Antibody edits at a helical site on rubredoxin

Our target is rubredoxin, with this sequence: MNKKQCPEIPFWGASYPDARCIGGMLYDLDKCDENGNLHEPIDDIPCPFCRTEDFIESDPFNMVDRICHDLMEDDSAEQYDTHVDEAHDKAREWYMNWIERMRAKYGRL

Our starting binder is this antibody Fv: VH: QVQLVQSGAEVKKPGASVKVSCKASGYTFTDYSMHWVRQAPGQGLEWMGRIYPFSGRKKYAPRLQDRVTMTRDTSTSTVYMELSSLRSEDTAVYYCARIVNAGPAYWGQGTTVTVSS VL: DVVMTQSPLSLPVTLGQPASISCKSSQSLLTFFGETYLNWFQQRPGQSPRRLIYEVSIRDSGVPDRFSGSGSGTDFTLKISRVEAEDVGVYYCMQDKYYPTTFGQGTRLEIK

Structure prediction before any mutation:
């Protein structure tokens, strides 16, 4: 199995891959102790590649709220409730596209 | 490879209904929404609606909302568009399309629907 | 509804010369997470549409690099650096940020 099922990707704002999947969780490659051992992740972010549904559910980019507010005509609870279900559908699609882009760019053999 | 294969051409009388199918292959059907777009002869593109196969939720163009129904069957990876109370103005080529803001877009081959008395 | 206004509607071009198509939206297509939901499609005579550009400026796979997109917010441009005979067809911009999704009225490109 020579495919990178869980490729290393940029995740925390770097222009280079700074995230690695270990045991289904993302670890920051820039955070290690003096011996080079990676620290446990603070935010417990599921790996988008091997735990895709958990990753989307955790919504680490806060896409549901962002998209919902883009859809709203005013900043009211009624407008939020009107649009939030569509925002979930759009967020799921956004994450699936993002994962596909990450696999295409960083998932080479 | 991704393919969207639509059902064949239809000839209908005014007042009837038409149901067009679009079978998707080559990708995980529930991951992406599906659009329906039509084009009357010599005219531009008109968006008819969108269905999210994962949830089954749909949004229809306001002009068509009372006459259009979109459904999906996840076991066959197929979306359907049904347009009722057909008029001569509904004569068009009907397309299904997977259009996302990243990755390739795909269009079905089109289904010609002719409404004439 | 967000109105997508294209100009020109008819664009005769000499082979090998550049072409430019404008698309203006009645509302900003920029999301607060930094993406802009503006697409360009090409429809050759007798064919299904084909996407050329997404996210304002990113070419779809297999699209020649003579096609480029630019713009921001409400003003967008599709450029062809050197028109070839195979570029004949109708070009549409499309927004997919707002319900309902809307297309521009189309720009017919012809060789003169």
């Amino acid at each position: 199995m020579n495919k990178k099922q869980c490729p290393e990707i940029p995740f925390w704002g770097a222009s280079y891959p700074d995230a690695r999947c270990i045991g289904g969780m993302l670890y920051d490659l820039d955070k290690c102790d003096e011996n080079g051992n990676l620290h446990e992740p603070i935010d417990d972010i599921p790996c988008p590649f091997c735990r895709t549904e958990d990753f989307i559910e955790s919504d680490p980019f806060n896409m549901v709220d962002r998209i919902c507010h883009d859809l709203m005509e005013d900043d009211s609870a009624e407008q939020y409730d009107t649009h939030v279900d569509e925002a979930h559908d759009k967020a799921r699609e956004w994450y699936m596209n993002w994962i596909e882009r990450m696999r295409a760019k960083y998932g080479r053999l | 490879q991704v393919q969207l294969v639509q059902s064949g051409a239809e000839v209908k009388k005014p007042g009837a209904s038409v149901k067009v199918s679009c079978k998707a292959s080559g990708y995980t059907f529930t991951d992406y929404s599906m659009h329906w777009v039509r084009q009357a002869p010599g005219q531009g593109l008109e968006w008819m609606g969108r269905i999210y196969p994962f949830s089954g939720r749909k949004k229809y163009a306001p002009r068509l909302q009372d006459r259009v129904t979109m459904t999906r069957d996840t076991s066959t990876s197929t979306v359907y568009m049904e347009l009722s109370s057909l008029r001569s103005e509904d004569t068009a080529v009907y397309y299904c399309a997977r259009i996302v803001n990243a990755g390739p877009a795909y269009w079905g081959q089109g289904t010609t629907v002719t409404v004439s008395s | 509804d967000v109105v997508m206004t294209q100009s020109p509607l008819s664009l005769p071009v000499t082979l090998g010369q550049p072409a430019s198509i404008s698309c203006k939206s009645s509302q900003s297509l920029l999301t607060f997470f930094g993406e802009t939901y503006l697409n360009w499609f090409q429809q050759r005579p007798g064919q299904s549409p084909r996407r050329l550009i997404y996210e304002v400026s990113i070419r779809d796979s297999g699209v020649p690099d003579r096609f480029s997109g630019s713009g921001s917010g409400t003003d967008f441009t599709l450029k062809i650096s050197r028109v070839e005979a195979e570029d004949v067809g109708v070009y549409y911009c499309m927004q997919d940020k707002y319900y309902p999704t809307t297309f521009g009225q189309g720009t017919r490109l012809e060789i003169k």

The structures and the effects on binding all come from computation, not experiment. Antibody residues are marked HC or LC for the heavy or light chain, numbered sequentially along each, and unmarked residues are the target's.

The site is helical and rich in charge. The heavy chain lies along the stretch from Asp85 to Arg101, while the light chain covers Met63 to Asp70 and reaches Trp94. Each step edits the best design so far, which I call the template.

We begin with LC Phe32Glu, in the first light-chain loop. The phenylalanine rests against Arg66 and Asp70, and its backbone hydrogen-bonds to Asp70. The predicted change in binding is essentially none. Glutamate keeps the backbone bond but gives up the packing and brings like charge near Asp70, which suggests the ring contributes little.

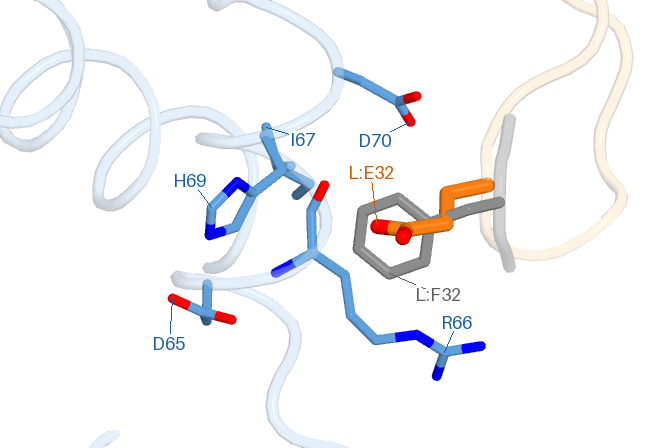
LC Phe32Glu, with the old side chain in gray, the new in orange, and target residues including Arg66 and Asp70 in blue. In every panel, a dashed line is a polar contact in that particular model; a bond that most other predictions lack is treated as absent in the text.

LC Phe32Ser replaces the same ring beside Arg66 and Asp70. Its modelled effect, judged against the template, is an improvement, and we carry it forward. Serine retains the backbone bond and adds hydrogen bonds to Asp70 and the backbone of Arg66. A small, uncharged hydroxyl seems to suit this polar spot.

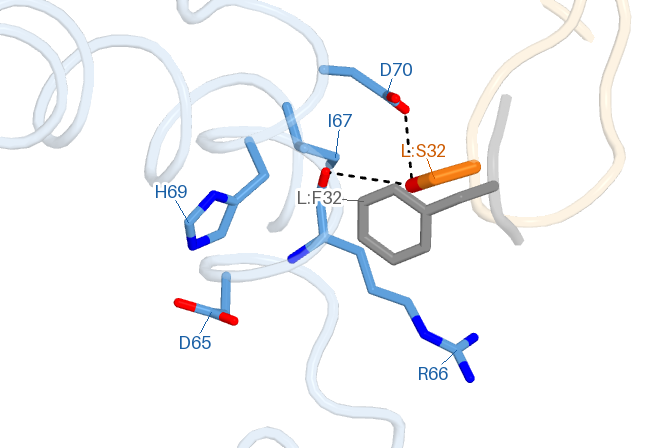
LC Phe32Ser beside target Arg66 and Asp70.

HC Tyr52Thr, in the second heavy-chain loop, changes a residue that leans on Asp89. I expect from the calculation that it weakens binding, so tyrosine stays. Threonine still touches Asp89, but HC Ser33 loses its backbone hydrogen bond to Glu93. The ring may help seat the neighbouring loop.

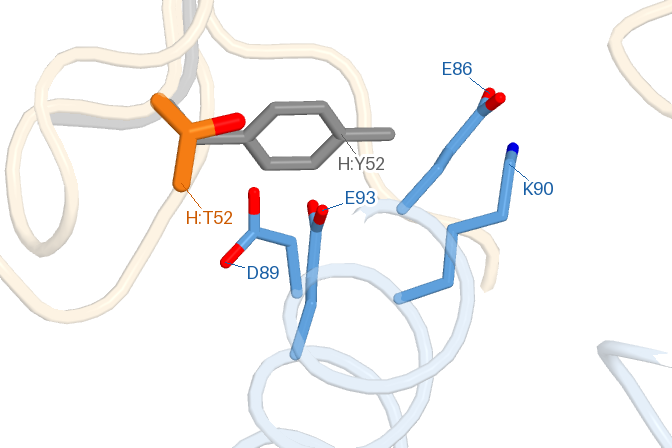
HC Tyr52Thr near target Asp89 and Glu93.

Next is HC Tyr32His, in the first heavy-chain loop. This tyrosine lies across Glu93, Met96 and Asn97 and hydrogen-bonds to Glu100. The computed change is negligible, and the template stands. Histidine trades those contacts for a hydrogen bond to Asn97, while HC Ala102 goes from bonding with Asn97 to packing against it. Another polar ring is apparently an adequate substitute.

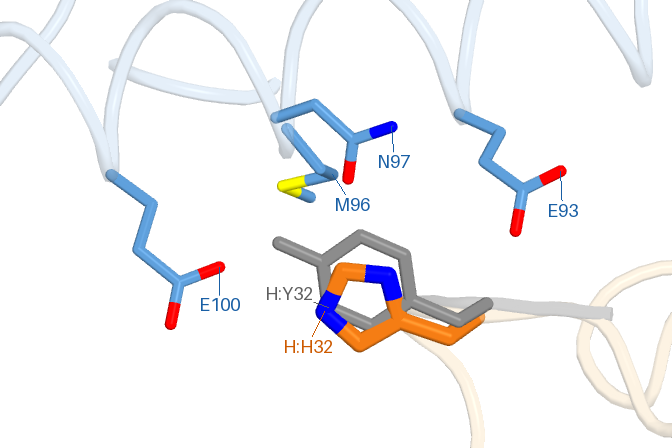
HC Tyr32His with target Glu93, Met96, Asn97 and Glu100.

HC Val100Asn alters a residue in the third heavy-chain loop that touches Glu93. The predicted effect is neutral, so we keep valine. Asparagine sits against Asn97 instead. Nearby, HC Tyr32 loses its packing on Asn97, and HC Ala102 leaves Arg101 and swaps its Asn97 bond for packing. These shifts do not explain the even result.

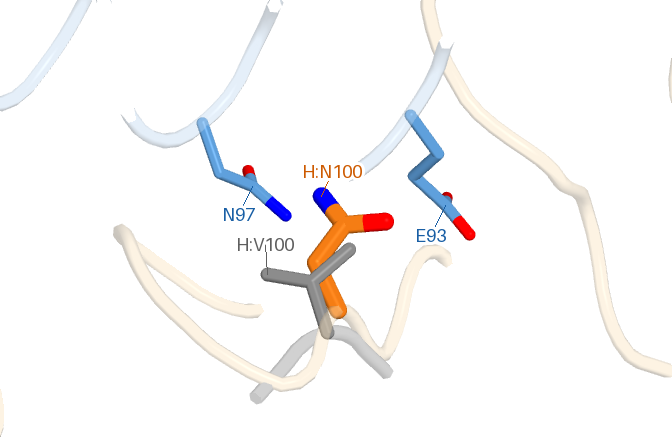
HC Val100Asn beside target Glu93 and Asn97.

HC Arg50Asn replaces a second-loop arginine that forms a salt bridge with Glu86 but also sits near Lys90. My expectation is that binding stays about the same, and the template does too. Asparagine makes no lasting contact, while HC Arg57 settles against Glu86 and Asp89. Losing an attraction and a repulsion together may roughly cancel.

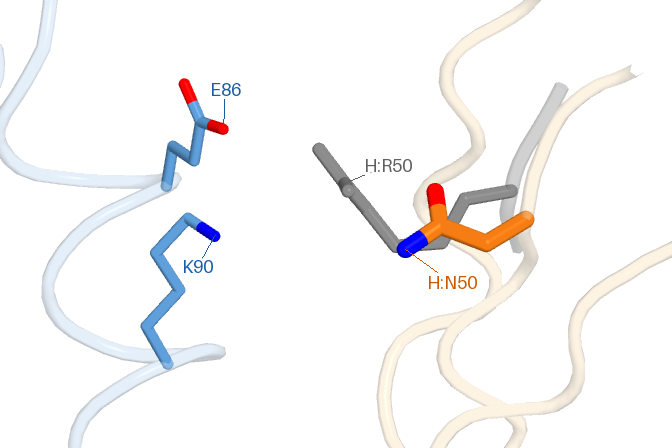
HC Arg50Asn with target Glu86 and Lys90.

HC Tyr52Lys returns us to the ring against Asp89. The predicted change is a large decrease in binding, and we drop the edit. Lysine might seem a natural partner for aspartate, but this variant cannot be placed reliably on the target, leaving no contacts to interpret. Together with threonine, it suggests that the ring itself matters.

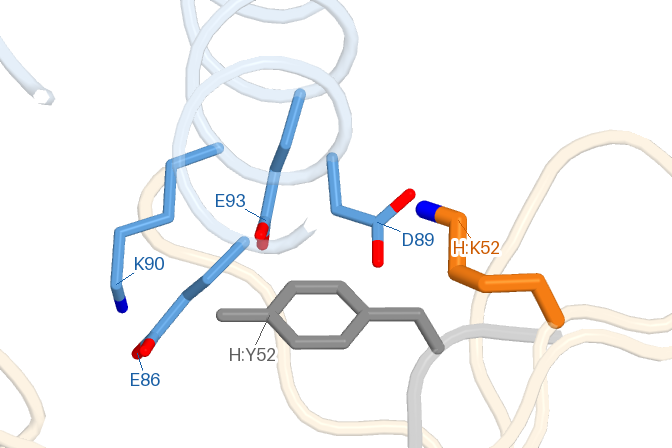
HC Tyr52Lys with target Glu86, Asp89 and Glu93.

LC Thr31Glu changes a first-loop residue that only grazes Asp70. Against the template, the modelled effect is a reduction in binding, so threonine remains. Glutamate presses against Asp70, and repulsion between the two carboxylates probably outweighs the added contact.

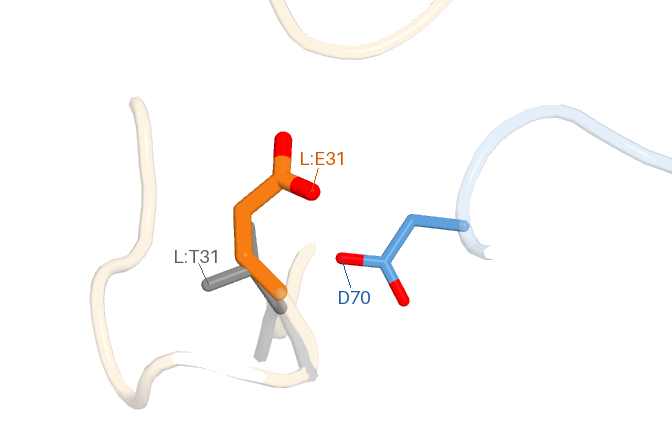
LC Thr31Glu beside target Asp70.

LC Thr31Asp puts a shorter acid in place of that threonine at the edge of Asp70. I expect this to weaken binding too, and we leave it behind. Aspartate also brings its negative charge close to Asp70, pointing to charge more than length as the trouble.

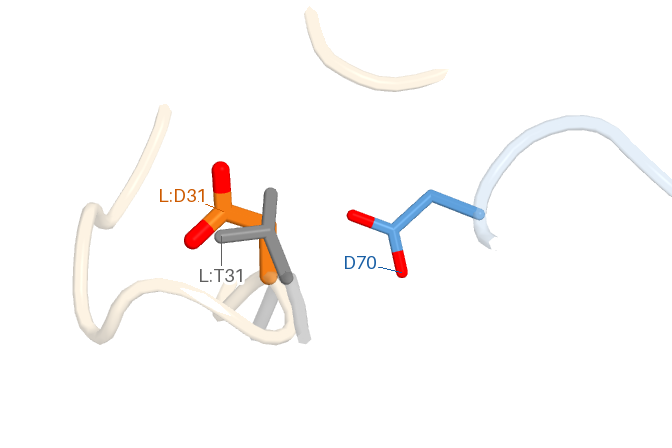
LC Thr31Asp beside target Asp70.

LC Phe33Tyr adds a hydroxyl to a ring nestled against Met63, Arg66 and Ile67. The computed change in binding is about nil, and phenylalanine stays. Tyrosine touches the same residues, so the ring presumably does the work on this largely nonpolar patch.

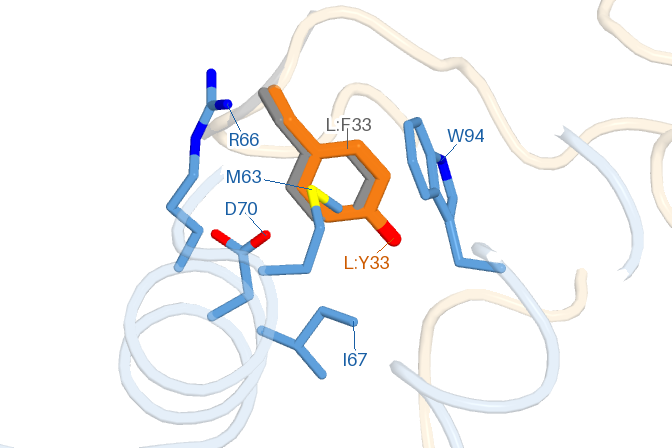
LC Phe33Tyr with target Met63, Arg66 and Ile67.

HC Tyr32Gly removes the side chain that spans Glu93, Met96 and Asn97 and bonds to Glu100. The predicted effect is a large reduction in binding, so we retain tyrosine. Glycine scarcely reaches Glu93, and HC Ala102 loses touch with Arg101. The likely cost is lost surface coverage, perhaps with a floppier loop.

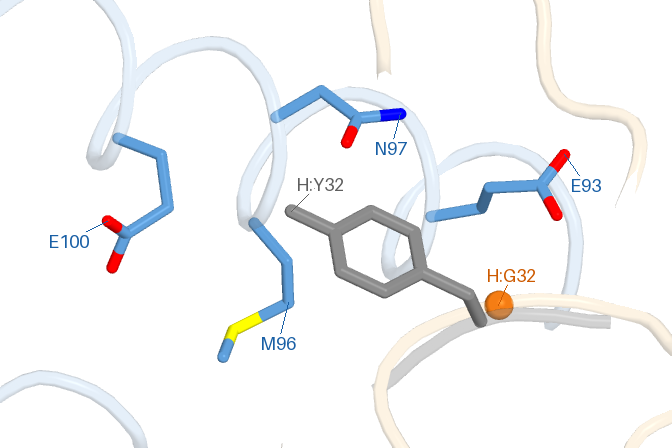
HC Tyr32Gly with target Glu93, Met96, Asn97 and Glu100.

Next door, HC Ser33Phe replaces a serine that hydrogen-bonds to Glu93 through both side chain and backbone. My expectation is stronger binding, and this becomes the template. Phenylalanine keeps the backbone bond and lies against Asp89, Lys90 and Glu93. HC Thr30 and HC Tyr52 gain hydrogen bonds to Arg92, though HC Tyr32 leaves Met96. Charged side chains have carbon stems, and covering them plausibly repays the lost hydroxyl bond.

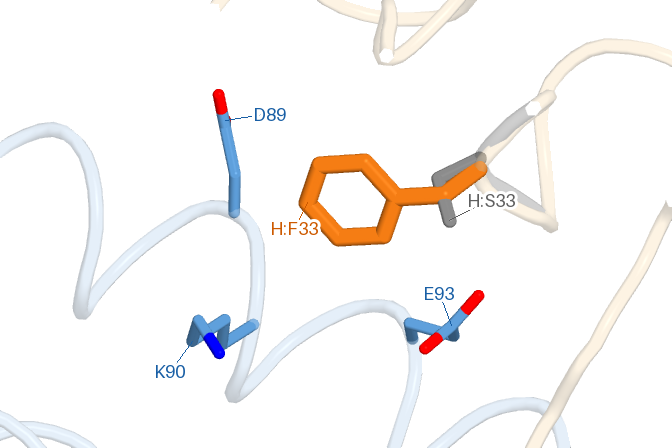
HC Ser33Phe with target Asp89, Lys90 and Glu93.

HC Tyr32Thr puts a small, branched residue where tyrosine now rests on Glu93 and Asn97. The predicted change is a steep decrease in binding, and the template holds. No dependable bound arrangement emerges, so contacts cannot tell us why. Alongside histidine and glycine, though, threonine suggests that this position needs a ring.

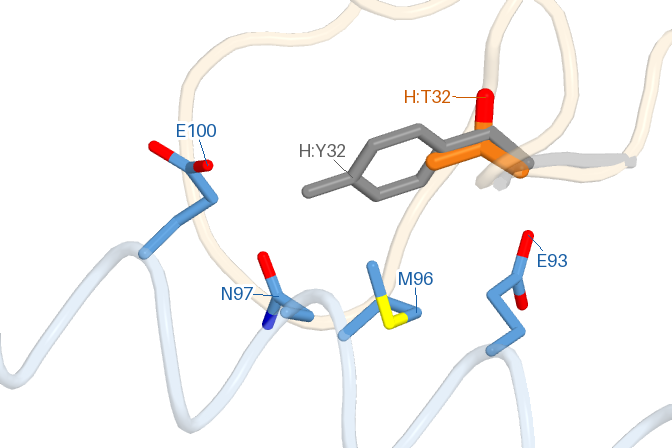
HC Tyr32Thr laid onto the template's pose, with target Glu93, Met96, Asn97 and Glu100.

HC Arg50Asn comes up again on the current template, removing the salt bridge to Glu86. Its modelled effect is again neutral, and arginine stays. Asparagine finds no steady partner, but HC Arg57 gains a salt bridge to Asp85 and HC Tyr52 meets Glu93, which may compensate.

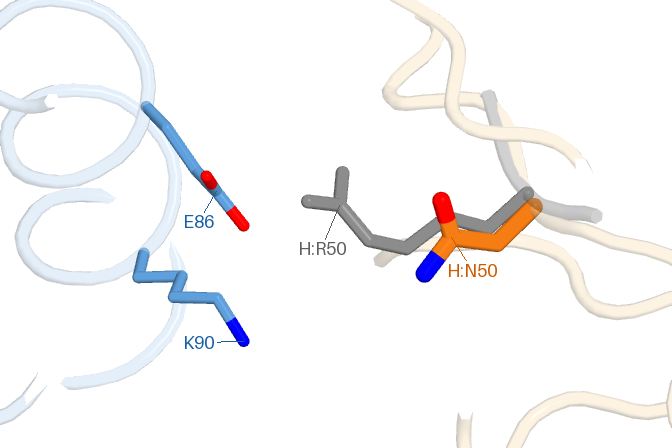
HC Arg50Asn near target Glu86 and Lys90.

LC Tyr99Thr, in the third light-chain loop, replaces a tyrosine with no consistent target contact. I expect it to strengthen binding, and we adopt it. Threonine hydrogen-bonds to Glu86, and HC Tyr52 gains packing against Glu93. The shorter side chain probably puts its hydroxyl where the carboxylate can use it.

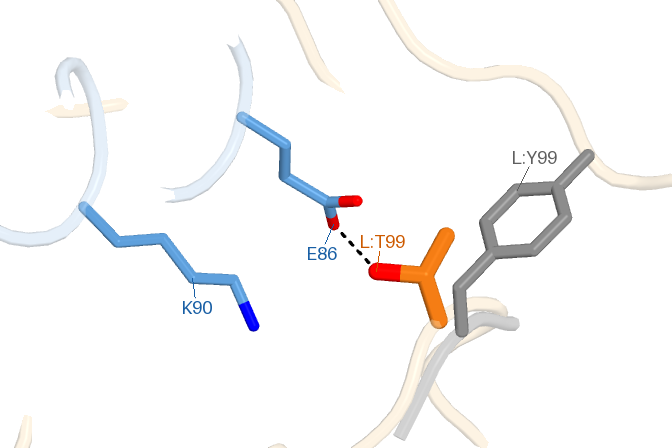
LC Tyr99Thr near target Glu86 and Lys90.

The best design overall combines LC Phe32Ser, HC Ser33Phe and LC Tyr99Thr, and is predicted to bind far better than the start. Here is its sequence: VH: QVQLVQSGAEVKKPGASVKVSCKASGYTFTDYFMHWVRQAPGQGLEWMGRIYPFSGRKKYAPRLQDRVTMTRDTSTSTVYMELSSLRSEDTAVYYCARIVNAGPAYWGQGTTVTVSS VL: DVVMTQSPLSLPVTLGQPASISCKSSQSLLTSFGETYLNWFQQRPGQSPRRLIYEVSIRDSGVPDRFSGSGSGTDFTLKISRVEAEDVGVYYCMQDKYTPTTFGQGTRLEIK

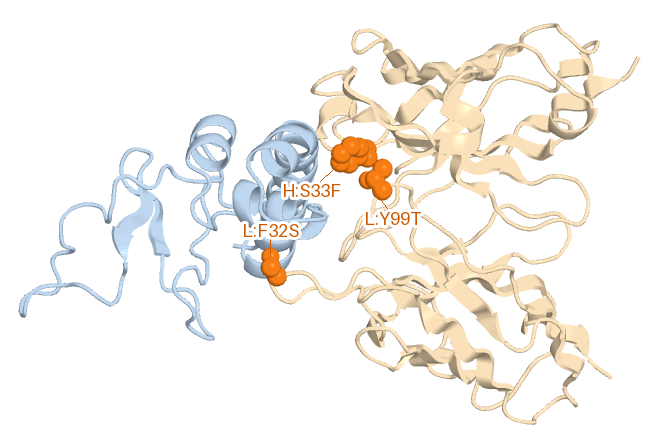
The final complex, with the target in pale blue, the binder in pale orange, and the side chains that differ from the start as orange spheres.

So what does this target want? Along the helix from Asp89 to Glu100, the predictions favor rings: phenylalanine at HC 33, tyrosine at HC 52, and tyrosine at HC 32, where histidine also serves. Either phenylalanine or tyrosine at LC 33 covers Met63 and Ile67. Beside Asp70 and Glu86 they favor small hydrogen-bond donors, serine at LC 32 and threonine at LC 99 respectively.

Modelled salt bridges from HC Asp31 to Arg92 and from HC Arg57 to Asp89 surround this core, though no edit tests them, and the bridge from HC Arg50 appears dispensable. The predictions argue against an acid at LC 31, next to Asp70, and against giving up the rings at HC 32 and HC 52.